The starting design was a 64-residue minibinder against a DUF523 domain-containing protein from Sutterellaceae.

Target: MKKERVLVSACLLGYPIRYDGSDKKISDELIDRLKNSAEVISACPEMLGGLPCPRLASEQQSHTGKVIASDGRDISVFFRLGAHETLNICKNYGIRVAVLKSKSPSCGKGFIYDGSFTGQLTKGEGITSRLLSENGIKIFNESEVSQAIEKIRGK

Starting binder: QDFGARARKMKRLFDLLVAEQPERIKRIKSLDDAIDLVVDFMDENGLPISRSVARVLVEYIKEQ

The binder sat on the target through helices 1 and 3. In helix 1, Phe3 nestled among target Ala10, Tyr15, Ser42, Ala43, Cys44 and Met47, Arg6 formed a salt bridge with target Glu85, and Met10 rested on target Leu81. In helix 3, Ser52, Val53, Val56, Leu57 and Tyr60 lay along the target helix running through Val77, Arg80, Leu81, His84 and Glu85. Binder loop residues Gln1 and Ser50 hydrogen-bonded to target Ser42 and Asn88, respectively.

All structures and binding outcomes here were computed, not measured. Each variant was built on the best design so far, called the parent.

## Variant 1: Arg6Ala + Ser52Val + Val53Ala

Arg6 had paired with target Glu85, Ser52 had hydrogen-bonded to target His84, and Val53 had touched both. Making these edits was predicted to lower binding sharply. No reliable pose emerged, perhaps because a salt bridge, a hydrogen bond and some packing were removed together.

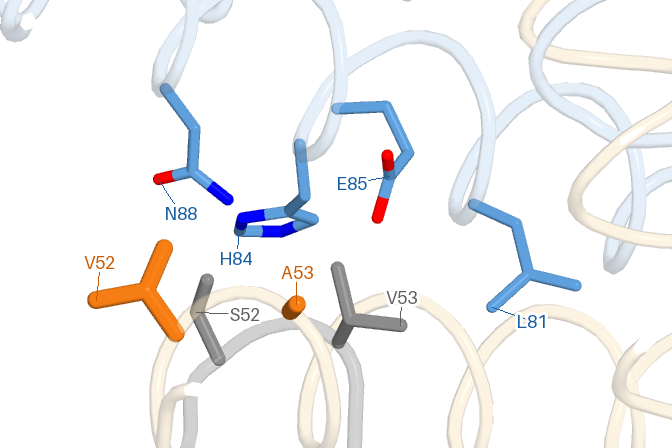
Val53Ala and Ser52Val overlaid on the parent's pose, with old side chains gray, new ones orange, and target Leu81, His84, Glu85 and Asn88 blue. These views use one predicted model apiece and draw its polar contacts as dashes; the text counts only contacts that most of the models share.

## Variant 2: Ala7Leu

Ala7, in helix 1, had grazed the target from Met47 to Gly50. The predicted effect on binding was strongly unfavorable. The binder could not be placed with confidence, suggesting too little room for leucine against this stretch.

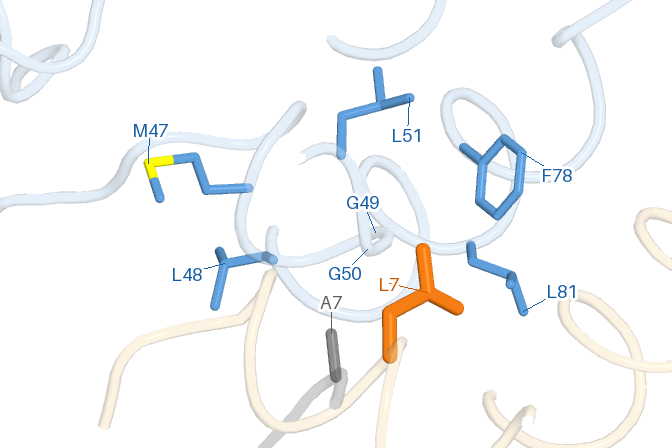
Ala7Leu overlaid on the parent's pose near target Met47 through Leu51.

## Variant 3: Phe3Asn + Arg6Phe + Tyr60Met

Phe3 had filled the pocket by target Met47, Arg6 had paired with target Glu85, and Tyr60 had covered target Val77. Against the parent, the computed effect was a large reduction in binding. The pose was uncertain, and any of the three losses could have been responsible.

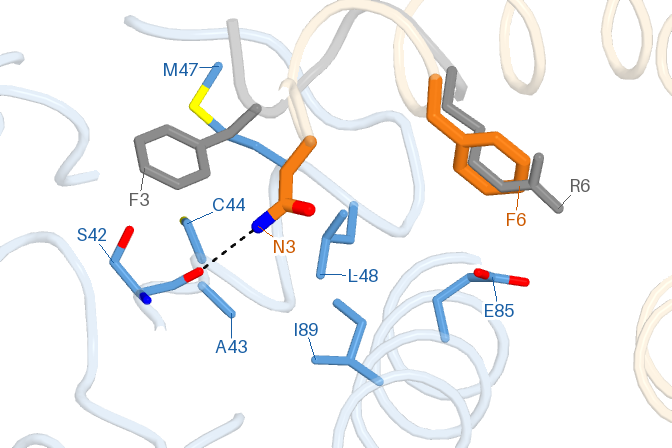
Phe3Asn and Arg6Phe near target Ser42, Met47, Leu48 and Glu85.

## Variant 4: Ala7Trp + Ser52Asp + Leu57Val

Ala7 had skimmed target Met47 through Gly50, Ser52 had bonded to target His84, and Leu57 had rested on target Leu81. This variant was predicted to bind far less tightly than the parent. It had no dependable pose. Crowding by tryptophan would fit the Ala7Leu result, though the other edits may have contributed.

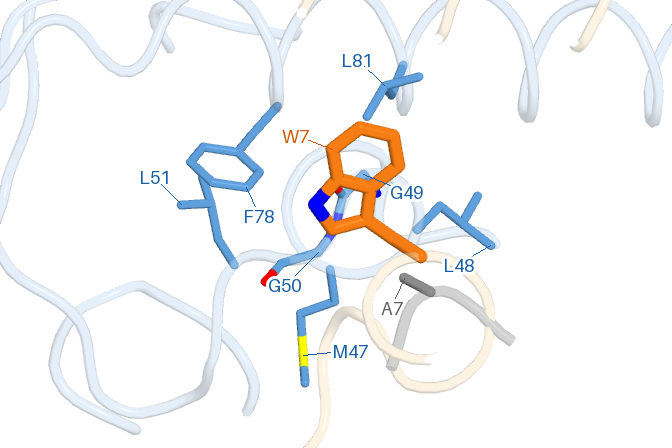
Ala7Trp overlaid on the parent's pose beside target Met47 through Leu51.

## Variant 5: Gly4Arg

Gly4, in helix 1, had only brushed target Met47. With this edit, predicted binding went up. Arg4 hydrogen-bonded to the backbone of target Pro16 and lay against target Met47 and Cys53, while binder Met10 left target Leu81. The added reach may have helped, as may replacing a flexible glycine in a helix. This became the parent.

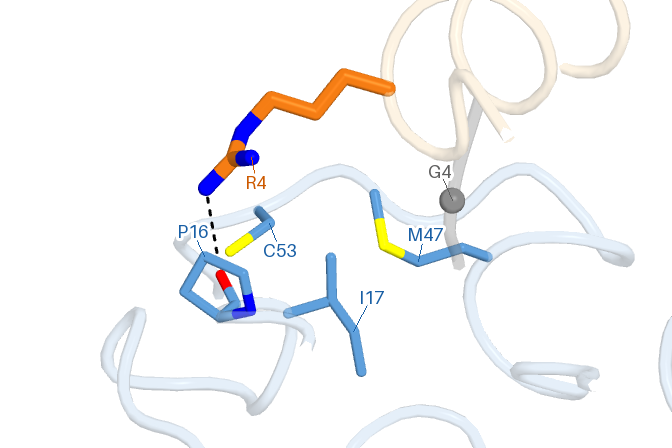
Gly4Arg, with the old binder overlaid on the new pose, near target Pro16, Ile17, Met47 and Cys53.

## Variant 6: Lys11Arg

Lys11, in helix 1, had lain against target Gly50 and Phe78. Its replacement had a null predicted effect on binding. Arginine kept both contacts but came near the like charge of target Arg73. The two long side chains apparently served equally well, and the parent was retained.

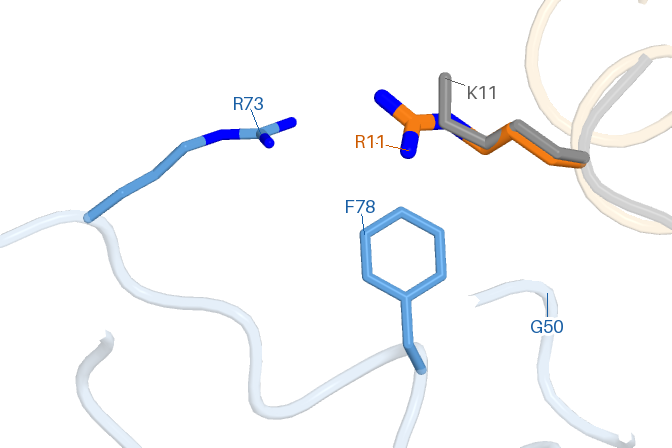
Lys11Arg near target Gly50, Arg73 and Phe78.

## Variant 7: Ala7Gly + Lys11Arg + Pro22Ser

Ala7 now pressed on target Met47 and Gly50, Lys11 touched target Gly50 and Phe78, and Pro22 had no lasting target contact. Judged against the parent, the computed effect on binding was an improvement.

Gly7 made only glancing contact, Arg11 kept lysine's partners, and Ser22 stayed off the interface. Binder Phe3 gained target Ser42 and Leu48 but lost Ile17, binder Met10 regained target Leu81, and the Gln1 and Arg4 hydrogen bonds disappeared. Glycine may have let helix 1 settle more snugly, but its effect was not separated from that of Pro22Ser. All three edits were carried into the new parent.

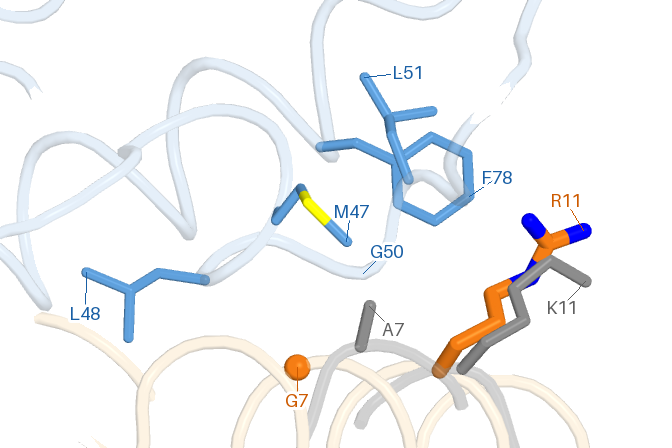
Ala7Gly and Lys11Arg near target Met47, Leu48, Gly50 and Phe78.

## Variant 8: Arg6Tyr + Phe14Val + Ser50Ala

Arg6 had touched target Leu48 and paired with Glu85, Phe14 in helix 1 had covered target Val77 and Phe78, and Ser50 had bonded to target Asn88. The variant was predicted to bind less tightly than the parent. Tyr6 kept Leu48 but traded the salt bridge for a hydrogen bond, while Val14 and Ala50 scarcely reached the target. The cost may have been shared.

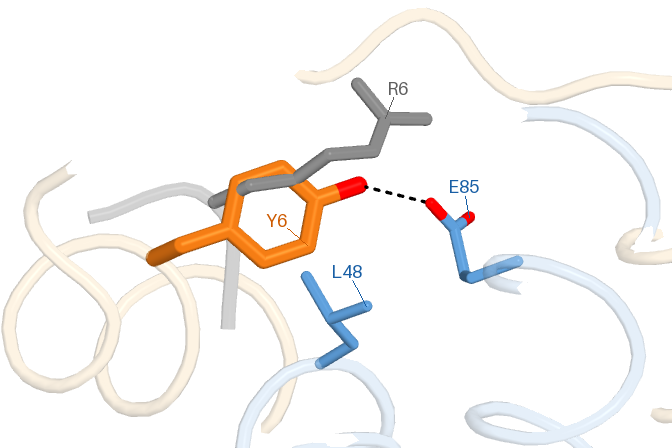
Arg6Tyr beside target Leu48 and Glu85.

## Variant 9: Arg4Ser

In this parent, Arg4 only grazed target Tyr15, Pro16, Ile17 and Met47. With serine there, predicted binding stayed about level. Ser4 just brushed target Met47, so arginine's reach seemed dispensable by this stage. The parent kept Arg4.

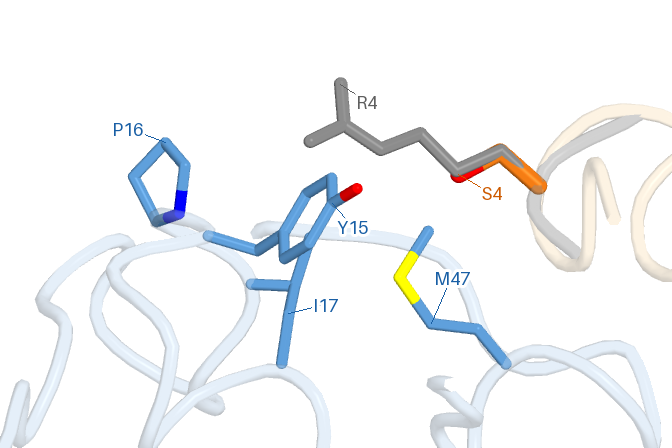
Arg4Ser near target Tyr15, Pro16, Ile17 and Met47.

## Variant 10: Gln1Met + Phe3Tyr + Phe14Gly

Gln1 had skimmed target Tyr15 and Ser42, Phe3 had occupied its pocket, and Phe14 had covered target Val77 and Phe78. The predicted effect on binding was unfavorable. Met1 reached target Ile89, and Tyr3 added hydrogen bonds to target Ser42 and Ala43 while losing Tyr15. Gly14 made no lasting contact, a loss that plausibly outweighed any gains, although tyrosine was not tested alone.

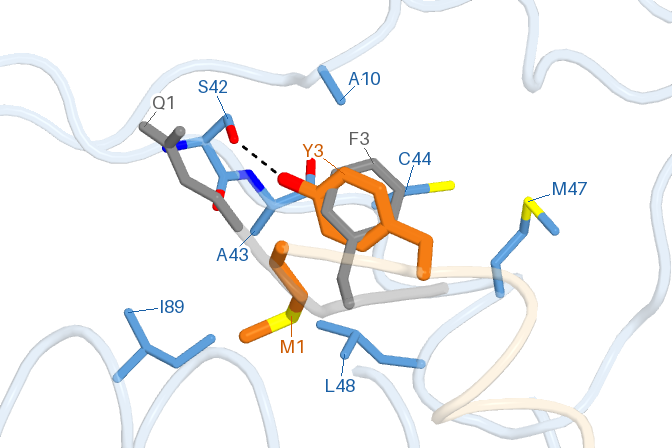
Phe3Tyr and Gln1Met near target Ser42, Ala43, Met47 and Ile89.

## Variant 11: Phe14Leu + Val53Leu + Leu57Ile

Phe14 had rested on target Val77 and Phe78, Val53 on target His84 and Glu85, and Leu57 on target Leu81. Relative to the parent, the computed effect was a reduction in binding. Leu53 added target Leu81 and Ile57 kept it, but Leu14 hardly met the surface, and binder Ser52 no longer packed against target His84. Matching hydrophobicity without matching shape was apparently insufficient.

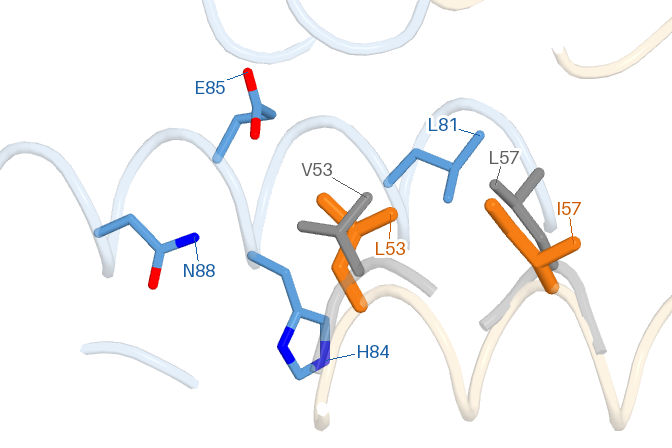
Val53Leu and Leu57Ile against target Leu81, His84 and Glu85.

## Variant 12: Arg4Asn + Gly7Gln + Tyr60Ile

Arg4 and Gly7 had made light contacts around target Met47, and Tyr60 had lain on target Val77. This variant was predicted to bind much less tightly than the parent. Asn4 remained peripheral and Ile60 kept Val77. Gln7 bonded to the backbone of target Gly50 and touched Met47, Leu51 and Pro52, while binder Phe3 lost target Ser42 and Leu48. Bulk at position 7 may have displaced helix 1, but the other edits could not be excluded.

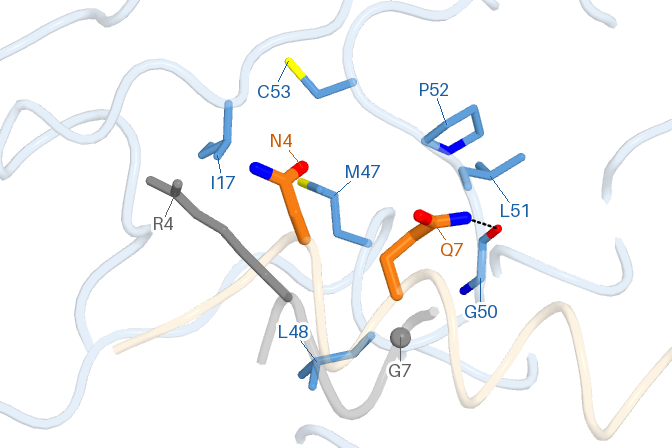
Gly7Gln and Arg4Asn near target Met47, Gly50, Pro52 and Cys53.

## Variant 13: Met10Lys

Met10 had sat against target Leu81 and Glu85. Making this edit sent predicted binding down steeply. Lys10 left Leu81, bonded to the backbone of target Leu48 and paired with Glu85, while binder Arg6 lost both those partners. The new charge seemed merely to take over an existing salt bridge at the cost of nonpolar packing.

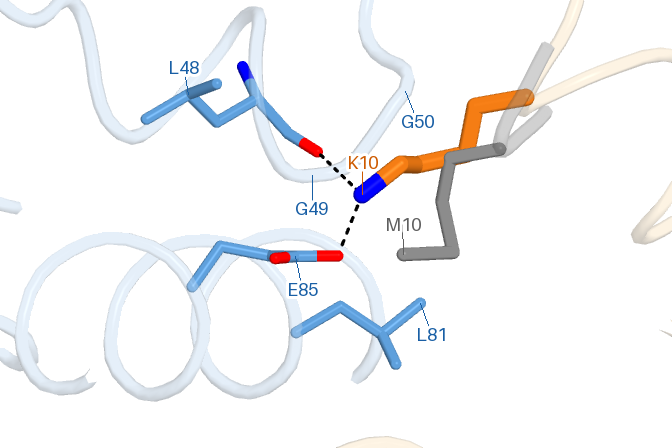
Met10Lys among target Leu48, Gly49, Leu81 and Glu85.

## Variant 14: Tyr60Leu

Tyr60, in helix 3, had covered target Val77. The edit's predicted effect on binding was strongly unfavorable. Leu60 still touched Val77, so the local contact did not explain the drop. Binder Met10 lost target Leu81 and binder Phe14 lost target Phe78, hinting that the ring had helped seat helix 1 as well.

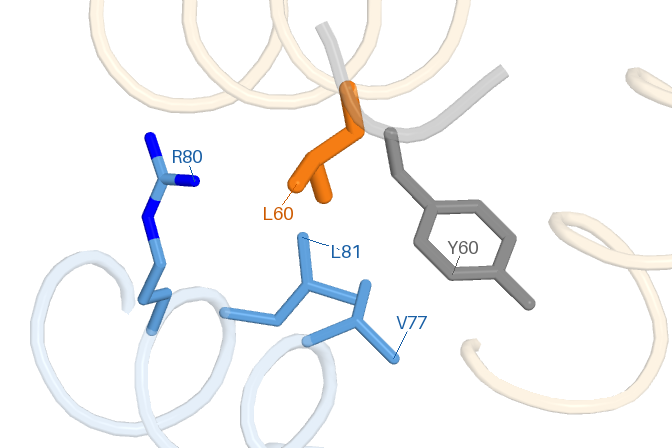
Tyr60Leu near target Val77, Arg80 and Leu81.

## Variant 15: Phe14Arg

Phe14 had spanned target Val77 and Phe78. Compared with the parent, the computed effect was a reduction in binding. Arg14 retained only Phe78, and a new salt bridge between binder Glu63 and target Arg80 did not compensate. As with valine, glycine and leucine here, poorer coverage of this nonpolar patch was a likely cause.

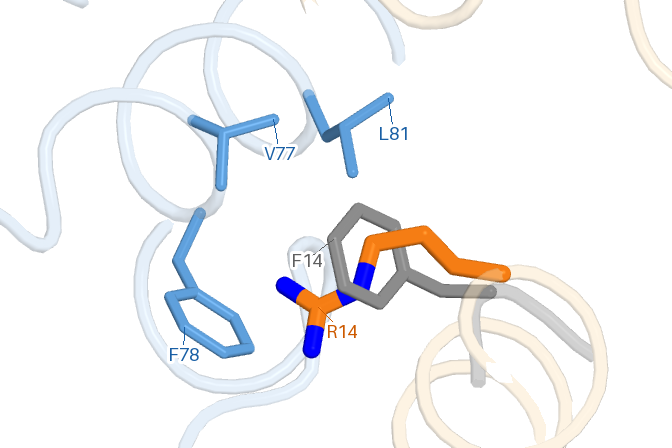
Phe14Arg beside target Val77, Phe78 and Leu81.

## Variant 16: Phe3Gln + Arg6Trp + Arg11Ile

Phe3 had filled its pocket, Arg6 had engaged target Leu48 and Glu85, and Arg11 had touched target Gly50 and Phe78. The variant was predicted to bind far more weakly than the parent. Gln3 bonded to the backbone of target Ser42 and Cys44 but lost much of the ring's packing. Trp6 bonded to the Leu48 backbone and offered no salt bridge, and Ile11 kept only Phe78. Backbone hydrogen bonds seemed a poor exchange for these losses.

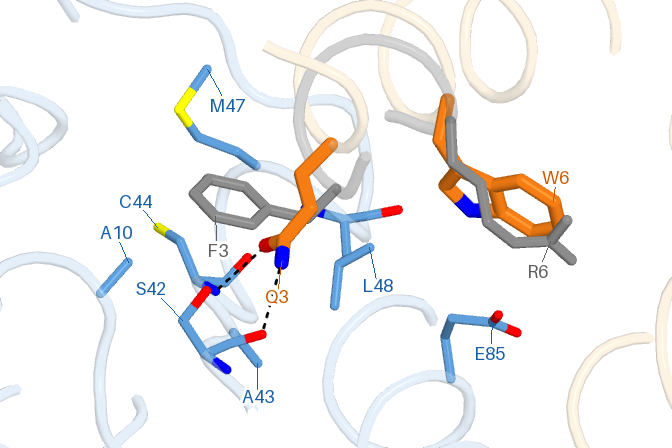
Phe3Gln and Arg6Trp near target Ser42, Cys44, Leu48 and Glu85.

## Variant 17: Phe3Met + Arg11Leu + Val53Arg

Phe3 had sat in its pocket, Arg11 on target Gly50 and Phe78, and Val53 on target His84 and Glu85. With these edits, predicted binding fell sharply. The pose shifted, leaving Met3 on target Met47 alone and Leu11 on target Pro52 and Phe78. Arg53 paired with Glu85 as binder Arg6 lost that bridge. The underfilled pocket and competition for the glutamate may both have mattered.

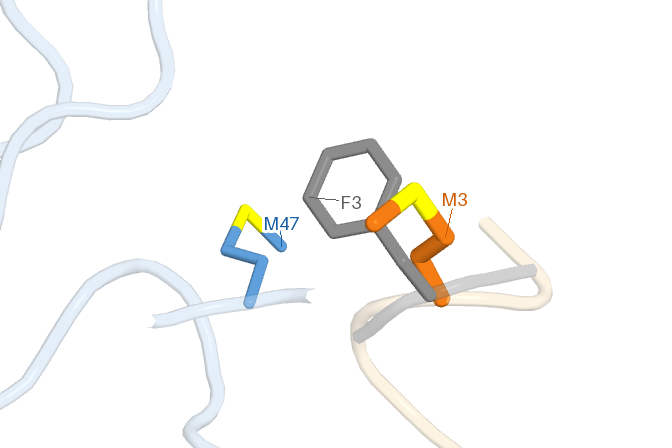
Phe3Met, with the old binder overlaid on the new pose, beside target Met47.

## Variant 18: Gln1Ile

Gln1, at the binder's N-terminus, had lightly touched target Tyr15 and Ser42. The predicted effect on binding was null. Ile1 reached target Ile89 and Tyr93, but packing from a probably mobile chain end seemed to add little. The edit was not kept.

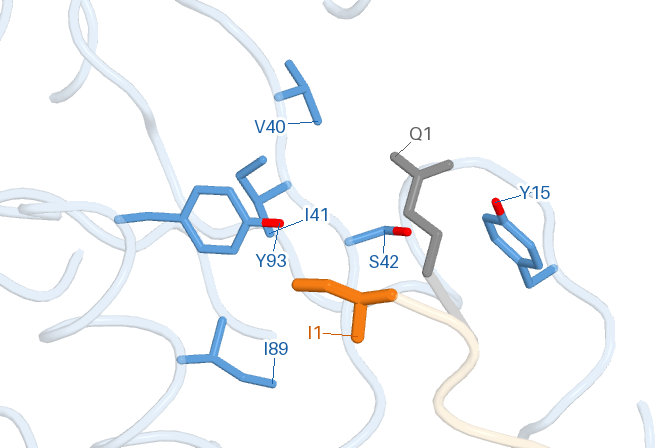
Gln1Ile near target Tyr15, Ser42, Ile89 and Tyr93.

## The final design

The best design was variant 7, carrying Gly4Arg + Ala7Gly + Lys11Arg + Pro22Ser. It was predicted to bind far better than the start, with a confidently modelled interface.

Final binder: QDFRARGRKMRRLFDLLVAEQSERIKRIKSLDDAIDLVVDFMDENGLPISRSVARVLVEYIKEQ

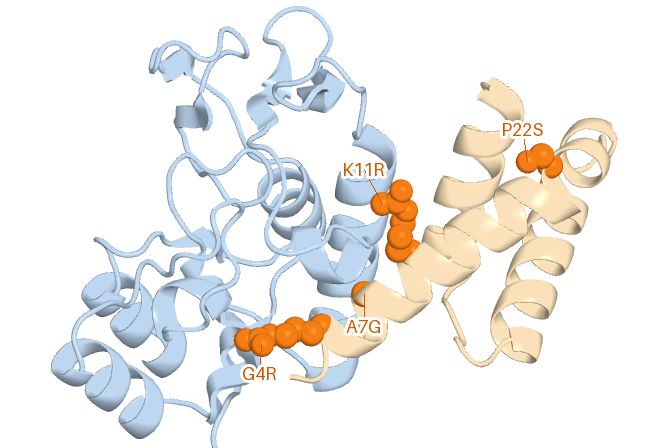
The final complex, with the target pale blue, the binder pale orange, and side chains that differ from the start as orange spheres.

## What the target wanted

The predictions favored aromatic rings at three binder positions: Phe3 in the pocket around target Ala10, Tyr15 and Met47, Phe14 over target Val77 and Phe78, and Tyr60 on target Val77. Single edits supported Phe14 and Tyr60, whereas Phe3 was changed only in combinations. They also favored nonpolar Met10 against target Leu81, with Arg6 supplying the salt bridge to target Glu85. Binder Val53, Val56 and Leu57 packed along the same target helix, and Ser50 and Ser52 hydrogen-bonded to target Asn88 and His84, though none of these was tested alone.

Binder position 7 fared best with a tiny residue facing target Met47 through Gly50. Position 11 accepted lysine or arginine, position 4 arginine or serine in the final background, and position 1 glutamine or isoleucine. The predictions weighed against bulk at position 7, a second positive charge competing for target Glu85, and giving up aromatic or other nonpolar packing in exchange for new polar contacts.